Side-chain changes in a minibinder against a FeeM domain protein

The target is the N-acyl amino acid synthase FeeM catalytic core domain-containing protein from Chitinimonas.

Target sequence: MNCEALYPDVVQEKRRAGQKLVELGQLAIDNDQNPLEILGPLFHLTMLFAHHQQGASHALIEVNPRHVAFYRRVFGFRIIGTERHCDRVNAPAVLMQMDLAQAQQAIAQKGGTRQGRSSVFPYCFSIQEQDSIAHSLLGH

Starting minibinder: PTREFTVRFELRFKEPGRTTTYRAFLRRDLDAPGDDPDTVRALFVLRSDEDVIELPFSLPRPRR

Predicted complex (target, then binder):
């Protein structure tokens, strides 16, 4: 994982605590007026793959501090590694984490409601939609 | 206007001696009707060096 270069101590601590990690990166959104409507389905399907198929318990993302508010608000990430200088990009970075079981609970509670402008979870699939889609993703 | 829109993530998993990378992306075709009148067609793609998964589905039509 790329974040191990800057945060080897934090990543090692989480692995010793029994966490199975996936790193998310390179989020790219084409010009769209309402990105949550696309982010929800993308996020939910990647979560089904990462959490249920691959068995990851937590997701990590290394981001510039200027993006922290976005990842906290939209996806519920929290900071687990304070600011360090990243030589690779000559810029500051922070390390953030998401508990995938908690994300799945938020999806189960809010998915399919498709309202609001602050969070991805209402734009995820409902339980009924997930059941139809999960067979295709997990079975083949 | 746009017939296709892309949002993407990379996912990286650590294994002993290697990192496995998947690219996940979603495309939406605003001109292609979905299963219901209020939906459009979409495609989720998950790709690695060894695998590709393509999943067509319907998404709600975007609001203005």
């Amino acid at each position: 994982m790329n974040c191990e270069a800057l945060y080897p101590d934090v990543v090692q601590e989480k692995r010793r605590a029994g966490q199975k990690l996936v790193e998310l990166g390179q989020l790219a959104i084409d010009n769209d007026q309402n990105p949550l409507e696309i982010l929800g389905p993308l996020f939910h399907l990647t979560m089904l793959f990462a959490h249920h198929q691959q068995g990851a318990s937590h997701a990590l993302i290394e981001v510039n501090p200027r993006h922290v508010a976005f990842y906290r608000r939209v996806f519920g990430f929290r900071i687990i590694g304070t600011e360090r200088h990243c030589d690779r990009v000559n810029a500051p970075a922070v390390l953030m984490q998401m508990d995938l079981a908690q994300a799945q609970q938020a999806i189960a509670q809010k998915g399919g409601t498709r309202q609001g402008r602050s969070s991805v979870f209402p734009y995820c699939f409902s339980i009924q939609e997930q059941d139809s889609i999960a067979h295709s993703l997990l079975g083949h | 206007p746009t017939r296709e829109f892309t949002v993407r993530f990379e996912l990286r998993f650590k294994e002993p001696g290697r990192t496995t990378t998947y690219r996940a992306f979603l495309r939406r075709d605003l001109d292609a009707p979905g299963d219901d009148p209020d939906t459009v067609r979409a495609l989720f793609v998950l790709r690695s060096d060894e695998d590709v998964i393509e999943l067509p589905f319907s998404l709600p039509r975007p609001r203005r």

Every verdict on binding here comes from scoring predicted complexes, so structures and outcomes alike are computed rather than measured.

Is it true that R12→N + L26→K + F44→I binds more poorly than the starting design? Yes, far more poorly in the prediction, and the start remains the incumbent. In that design, binder R12 forms a salt bridge with target E23, while binder L26 and F44 cover the target's hydrophobic P41, L42 and L45. The variant cannot be placed reliably. Losing the bridge and putting a charge on an oily surface could both hurt, but the effects cannot be separated.

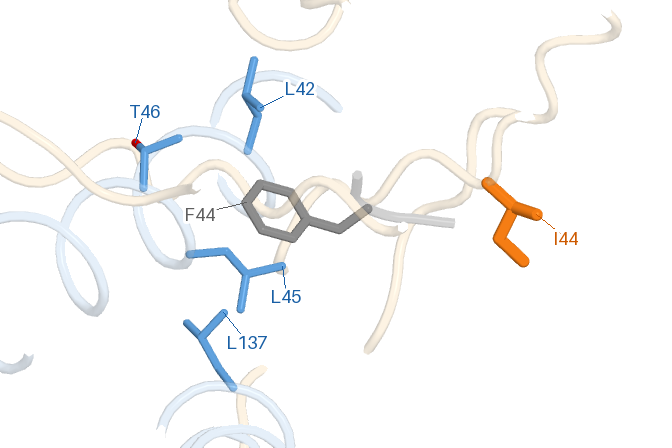
F44→I near target L42, L45, T46 and L137, with the variant laid onto the earlier pose, the old side chain gray, the new one orange and target residues blue. The close-ups each come from a single predicted structure, whose polar contacts are dashed; the text goes by what most predictions agree on, which may be fewer bonds.

Should we expect F57→L to boost binding? Yes, a boost is predicted, and this becomes the incumbent. The phenylalanine lies against target P41, L45 and F125, whereas leucine meets target I133. Binder F44 also reaches target L137, and binder K14 pairs with target E4. A smaller hydrophobic group may let the sheet settle better against the target's helices.

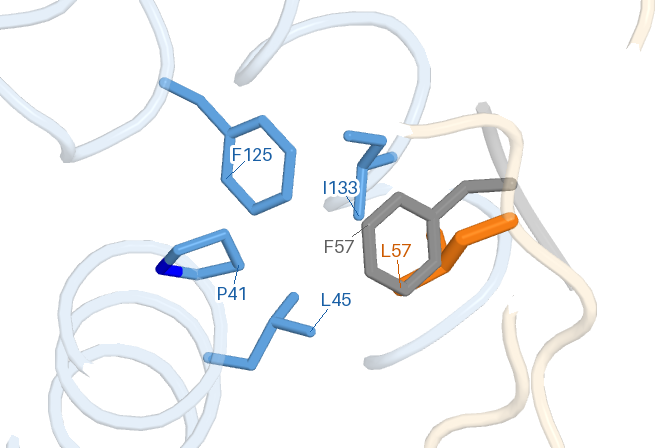
F57→L among target P41, L45, F125 and I133.

Which better describes F5→R, a stronger binder or a weaker one? Neither: predicted binding is equivalent, and the incumbent stays. The ring's contacts with target N31 and D32 give way to a hydrogen bond to the N31 backbone, apparently an even trade on this polar loop.

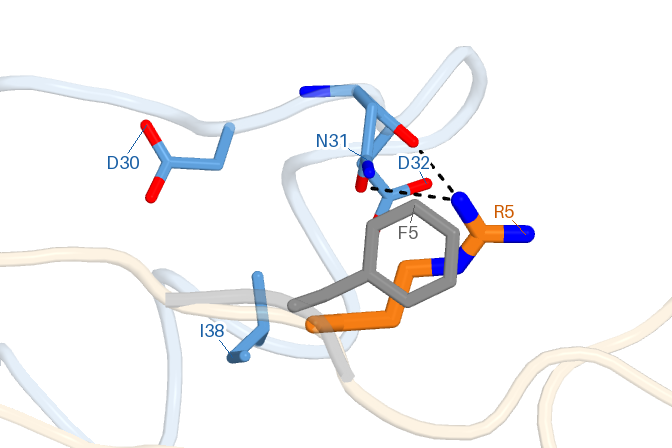
F5→R beside target D30, N31, D32 and I38.

Is F5→M + F44→M + P62→R predicted to improve on the incumbent? No, it is a step backward and is dropped. Binder M5 has no stable partner, and binder M44 keeps target L42 and L45 but loses T46 and L137. Binder position 62 goes from grazing target E37 to resting on Q33. Thinner packing at 44 is a plausible cost, though this round does not isolate it.

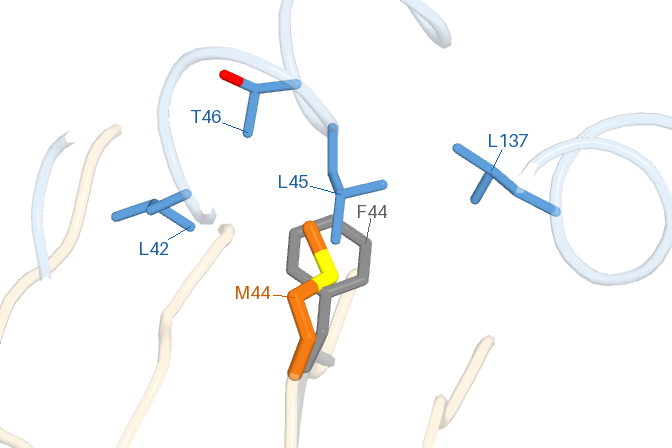
F44→M with target L42, L45, T46 and L137.

Does V7→A bind more poorly than the incumbent? No, it is predicted to bind more strongly and is carried forward. Valine in the binder's first strand touches target I29, I38, L39 and L42, while alanine keeps only I29 and I38. The salt bridge from binder R12 to target E23 also goes. These losses do not explain the gain, though less bulk might ease the strand's fit.

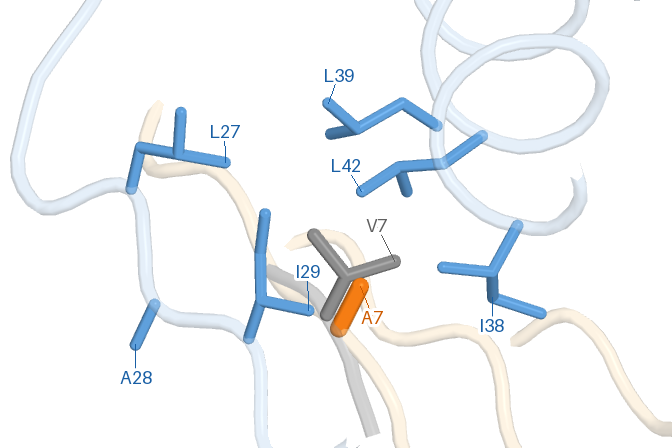
V7→A near target I29, I38, L39 and L42.

Is a boost likely from R3→M + F9→Y + L57→R? No, expect a decline, so the incumbent holds. Binder position 3 has no lasting contact either way. The tyrosine keeps target L27 and L42 and exchanges F75 for T46, while the arginine lies on target I133. Binder F44 loses target L137. Polar groups in hydrophobic surroundings may be responsible, but no single change can be blamed.

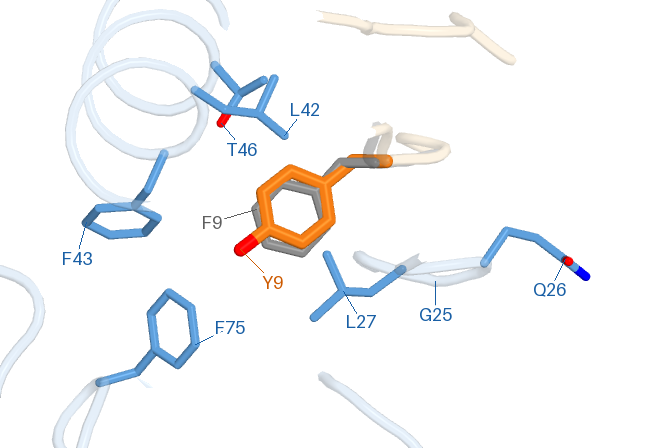
F9→Y among target L27, L42, T46 and F75.

Does F9→L make a stronger binder or a weaker one? A stronger one, by prediction, and it takes over as incumbent. Leucine retains target L27 and trades L42 and F75 for L24 and T46. Further away, binder R63 gains a backbone hydrogen bond to target E37. The space between the target's strand and helix seems to suit a branched aliphatic group better than a ring.

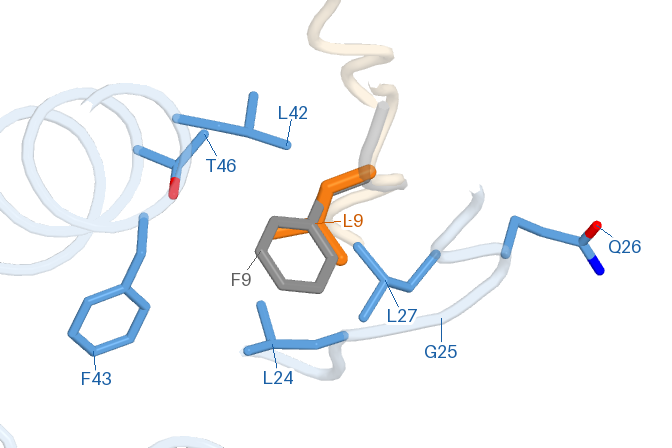
F9→L among target L24, L27, L42 and T46.

On this new background, is F5→R predicted to be an improvement? No, it is again roughly equal and is not kept. Here the phenylalanine rests on target A28, while arginine touches target N31 and forms a salt bridge with D32. Neighbouring binder residues T6, R8 and L9 lose contacts, which may cancel the benefit of pairing charges.

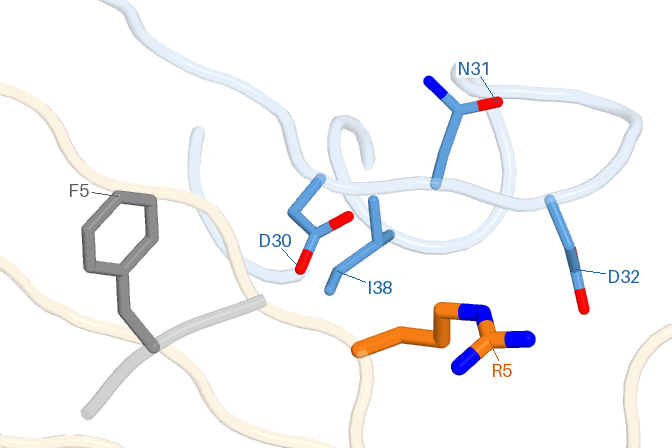
F5→R near target D30, N31, D32 and I38, with the old binder laid onto the new pose.

Is it fair to think E10→D + F13→W + L46→A binds more poorly? Yes, modelled binding falls, and the changes are discarded. Aspartate preserves the backbone hydrogen bond to target G25. Tryptophan keeps target V22, F49 and Q54 but loses A50, and alanine no longer reaches target F49 as leucine does. Poorer packing around that aromatic residue is a reasonable guess for the combined result.

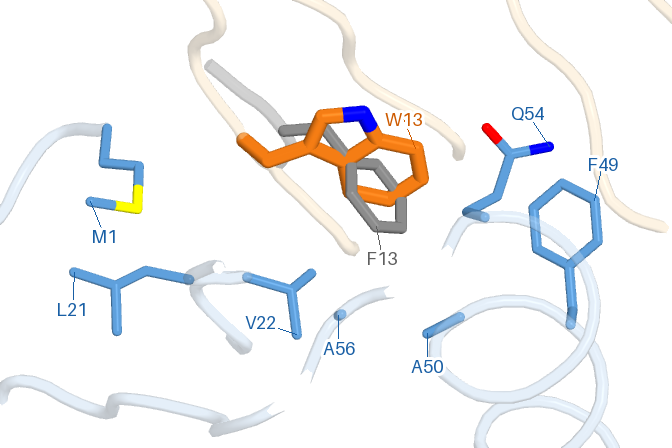
F13→W with target V22, F49, A50 and Q54.

Should Y22→H be expected to strengthen binding? No, expect no real difference, and the tyrosine stays. Both rings lean on target F49, suggesting that a smaller, more polar ring serves this contact equally well.

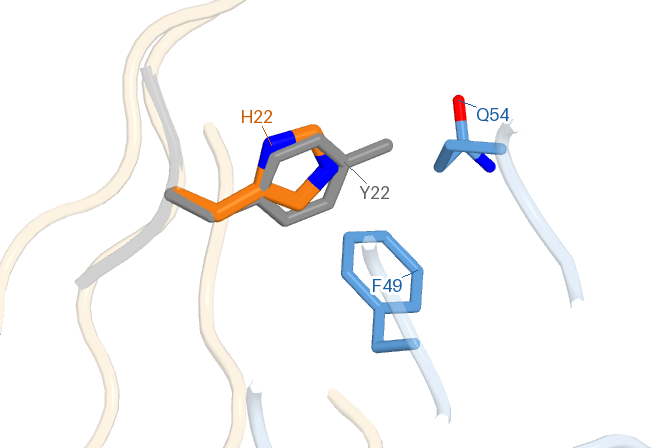
Y22→H beside target F49 and Q54.

Is P60→R stronger or weaker than the incumbent? Neither, as computed, so proline remains. Both residues touch target R114. The new arginine adds a salt bridge with target E129 but also brings its positive charge close to that of R114, so attraction and repulsion may offset each other.

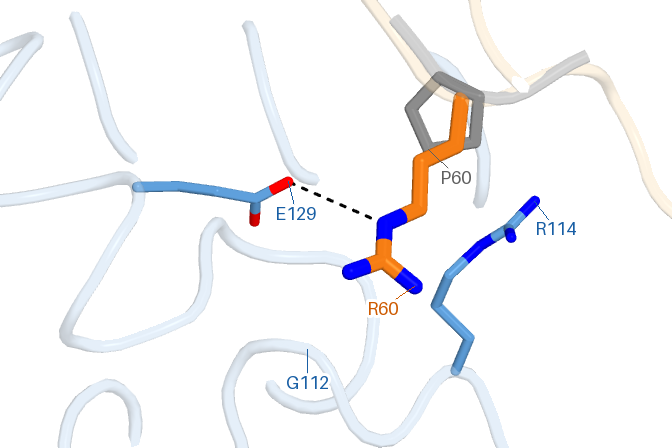
P60→R near target G112, R114 and E129.

Would L57→E count as a predicted improvement? No, it is a step backward, and leucine stays. The leucine only brushes target L45, while glutamate presses against both L45 and I133. Binder F44 loses target L137, and binder R63 loses its hydrogen bond to target E37. Closer contact probably cannot repay the cost of stripping water from a charge beside hydrophobic residues, which also fits the round with arginine here.

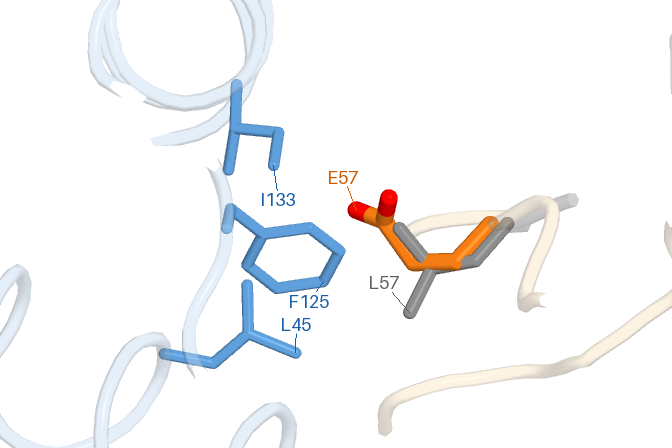
L57→E with target L45, F125 and I133.

Is it true that F5→R + F25→V + R28→V weakens binding? No, predicted binding is stronger, and all three changes enter the incumbent. Binder position 5 moves from target A28 to N31 and I38. Binder V25 just grazes target L42, where the phenylalanine has no stable contact. Binder V28 gives up the arginine's salt bridge with target D32 and only skims I38. Elsewhere, binder R12 regains its bridge to target E23. Since F5→R alone makes little difference, the valines probably matter, individually or in combination with it.

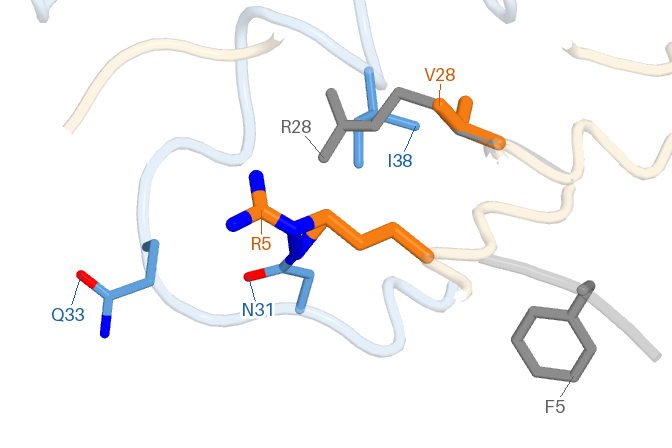
F5→R + R28→V near target N31, Q33 and I38, with the old binder laid onto the new pose.

Can we expect a boost from L46→I? No, the prediction is about level, and leucine is retained. Both isomers sit against target F49, so hydrophobic reach seems to matter more than where the side chain branches.

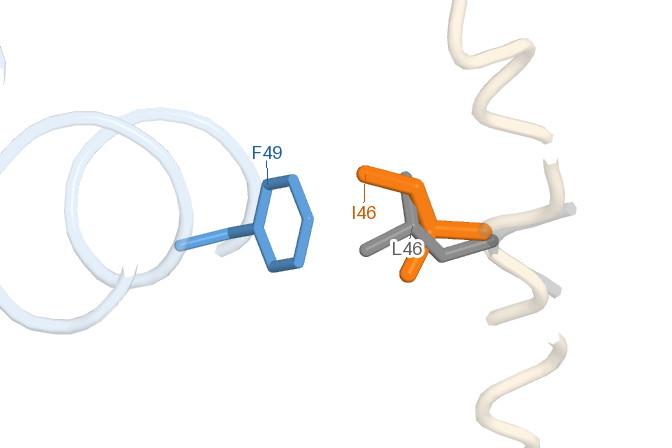
L46→I beside target F49.

Which fits E10→K better, stronger or weaker? Neither: it is modelled as equivalent, and the incumbent stands. Both residues touch target Q26 and make a backbone hydrogen bond with G25. That bond needs no particular side chain, which may be why reversing the charge is tolerated.

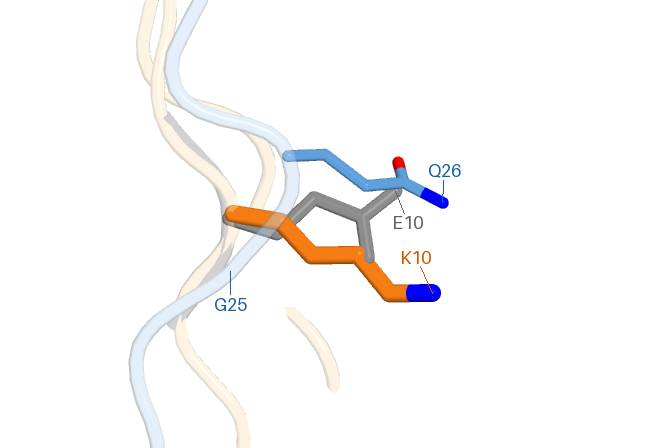
E10→K beside target G25 and Q26.

Is R5→L predicted to improve on the incumbent? No, the two are roughly equal, and arginine stays. Leucine keeps the contact with target I38 and lets go of N31. Together with the earlier rounds, this suggests a position with little preference among aromatic, charged and aliphatic groups.

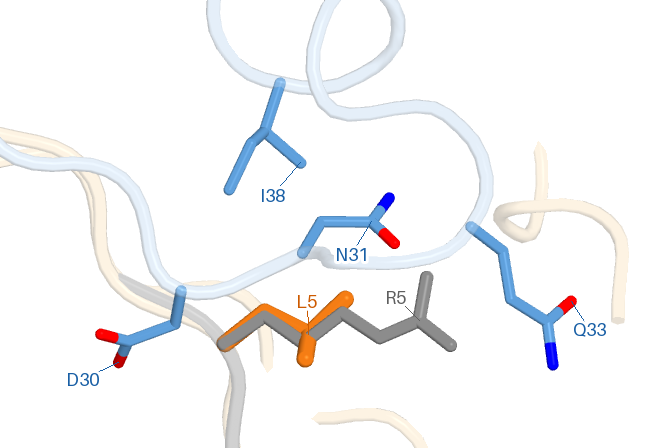
R5→L near target D30, N31, Q33 and I38.

The best design in this ranked series carries F5→R + V7→A + F9→L + F25→V + R28→V + F57→L. It is predicted to bind far better than the start, and its interface is modelled with confidence.

Final sequence: PTRERTARLELRFKEPGRTTTYRAVLRVDLDAPGDDPDTVRALFVLRSDEDVIELPLSLPRPRR

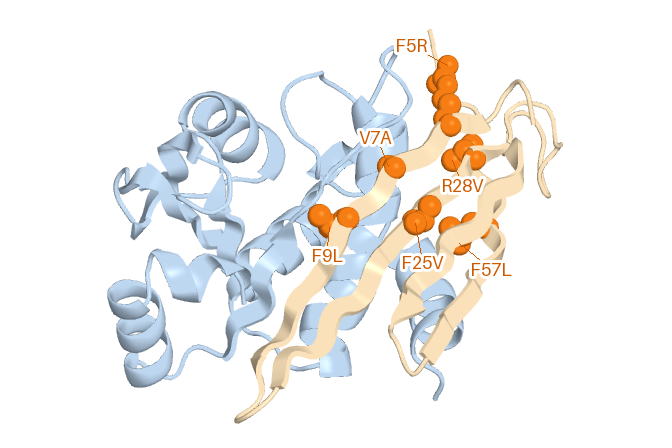
The whole final complex, with the target pale blue, the binder pale orange and side chains that differ from the start as orange spheres.

The predictions favor a binder whose first strand pairs with the target's backbone, through hydrogen bonds from binder positions 6, 8, 10 and 12 to target D30, A28, G25 and E23. Binder R8 and R12 add salt bridges to target D30 and E23. Along this strand, the preferred pattern is a small alanine at 7 and leucine rather than a ring at 9, with binder L11 and F13 covering target V22, L24, T46 and F49.

Against the target's helices, the predictions favor hydrophobic side chains: binder L26 and F44 around target L42, a ring at 22 and leucine or isoleucine at 46 against target F49, and leucine at 57. Binder positions 5, 10 and 60 tolerate quite different residues. The clearest thing to avoid is charge at 57. Charge at 26, replacing F44 and shortening 46 also look risky, although each appears only alongside other changes. Extra bulk or an added salt bridge does not reliably improve predicted binding to this target.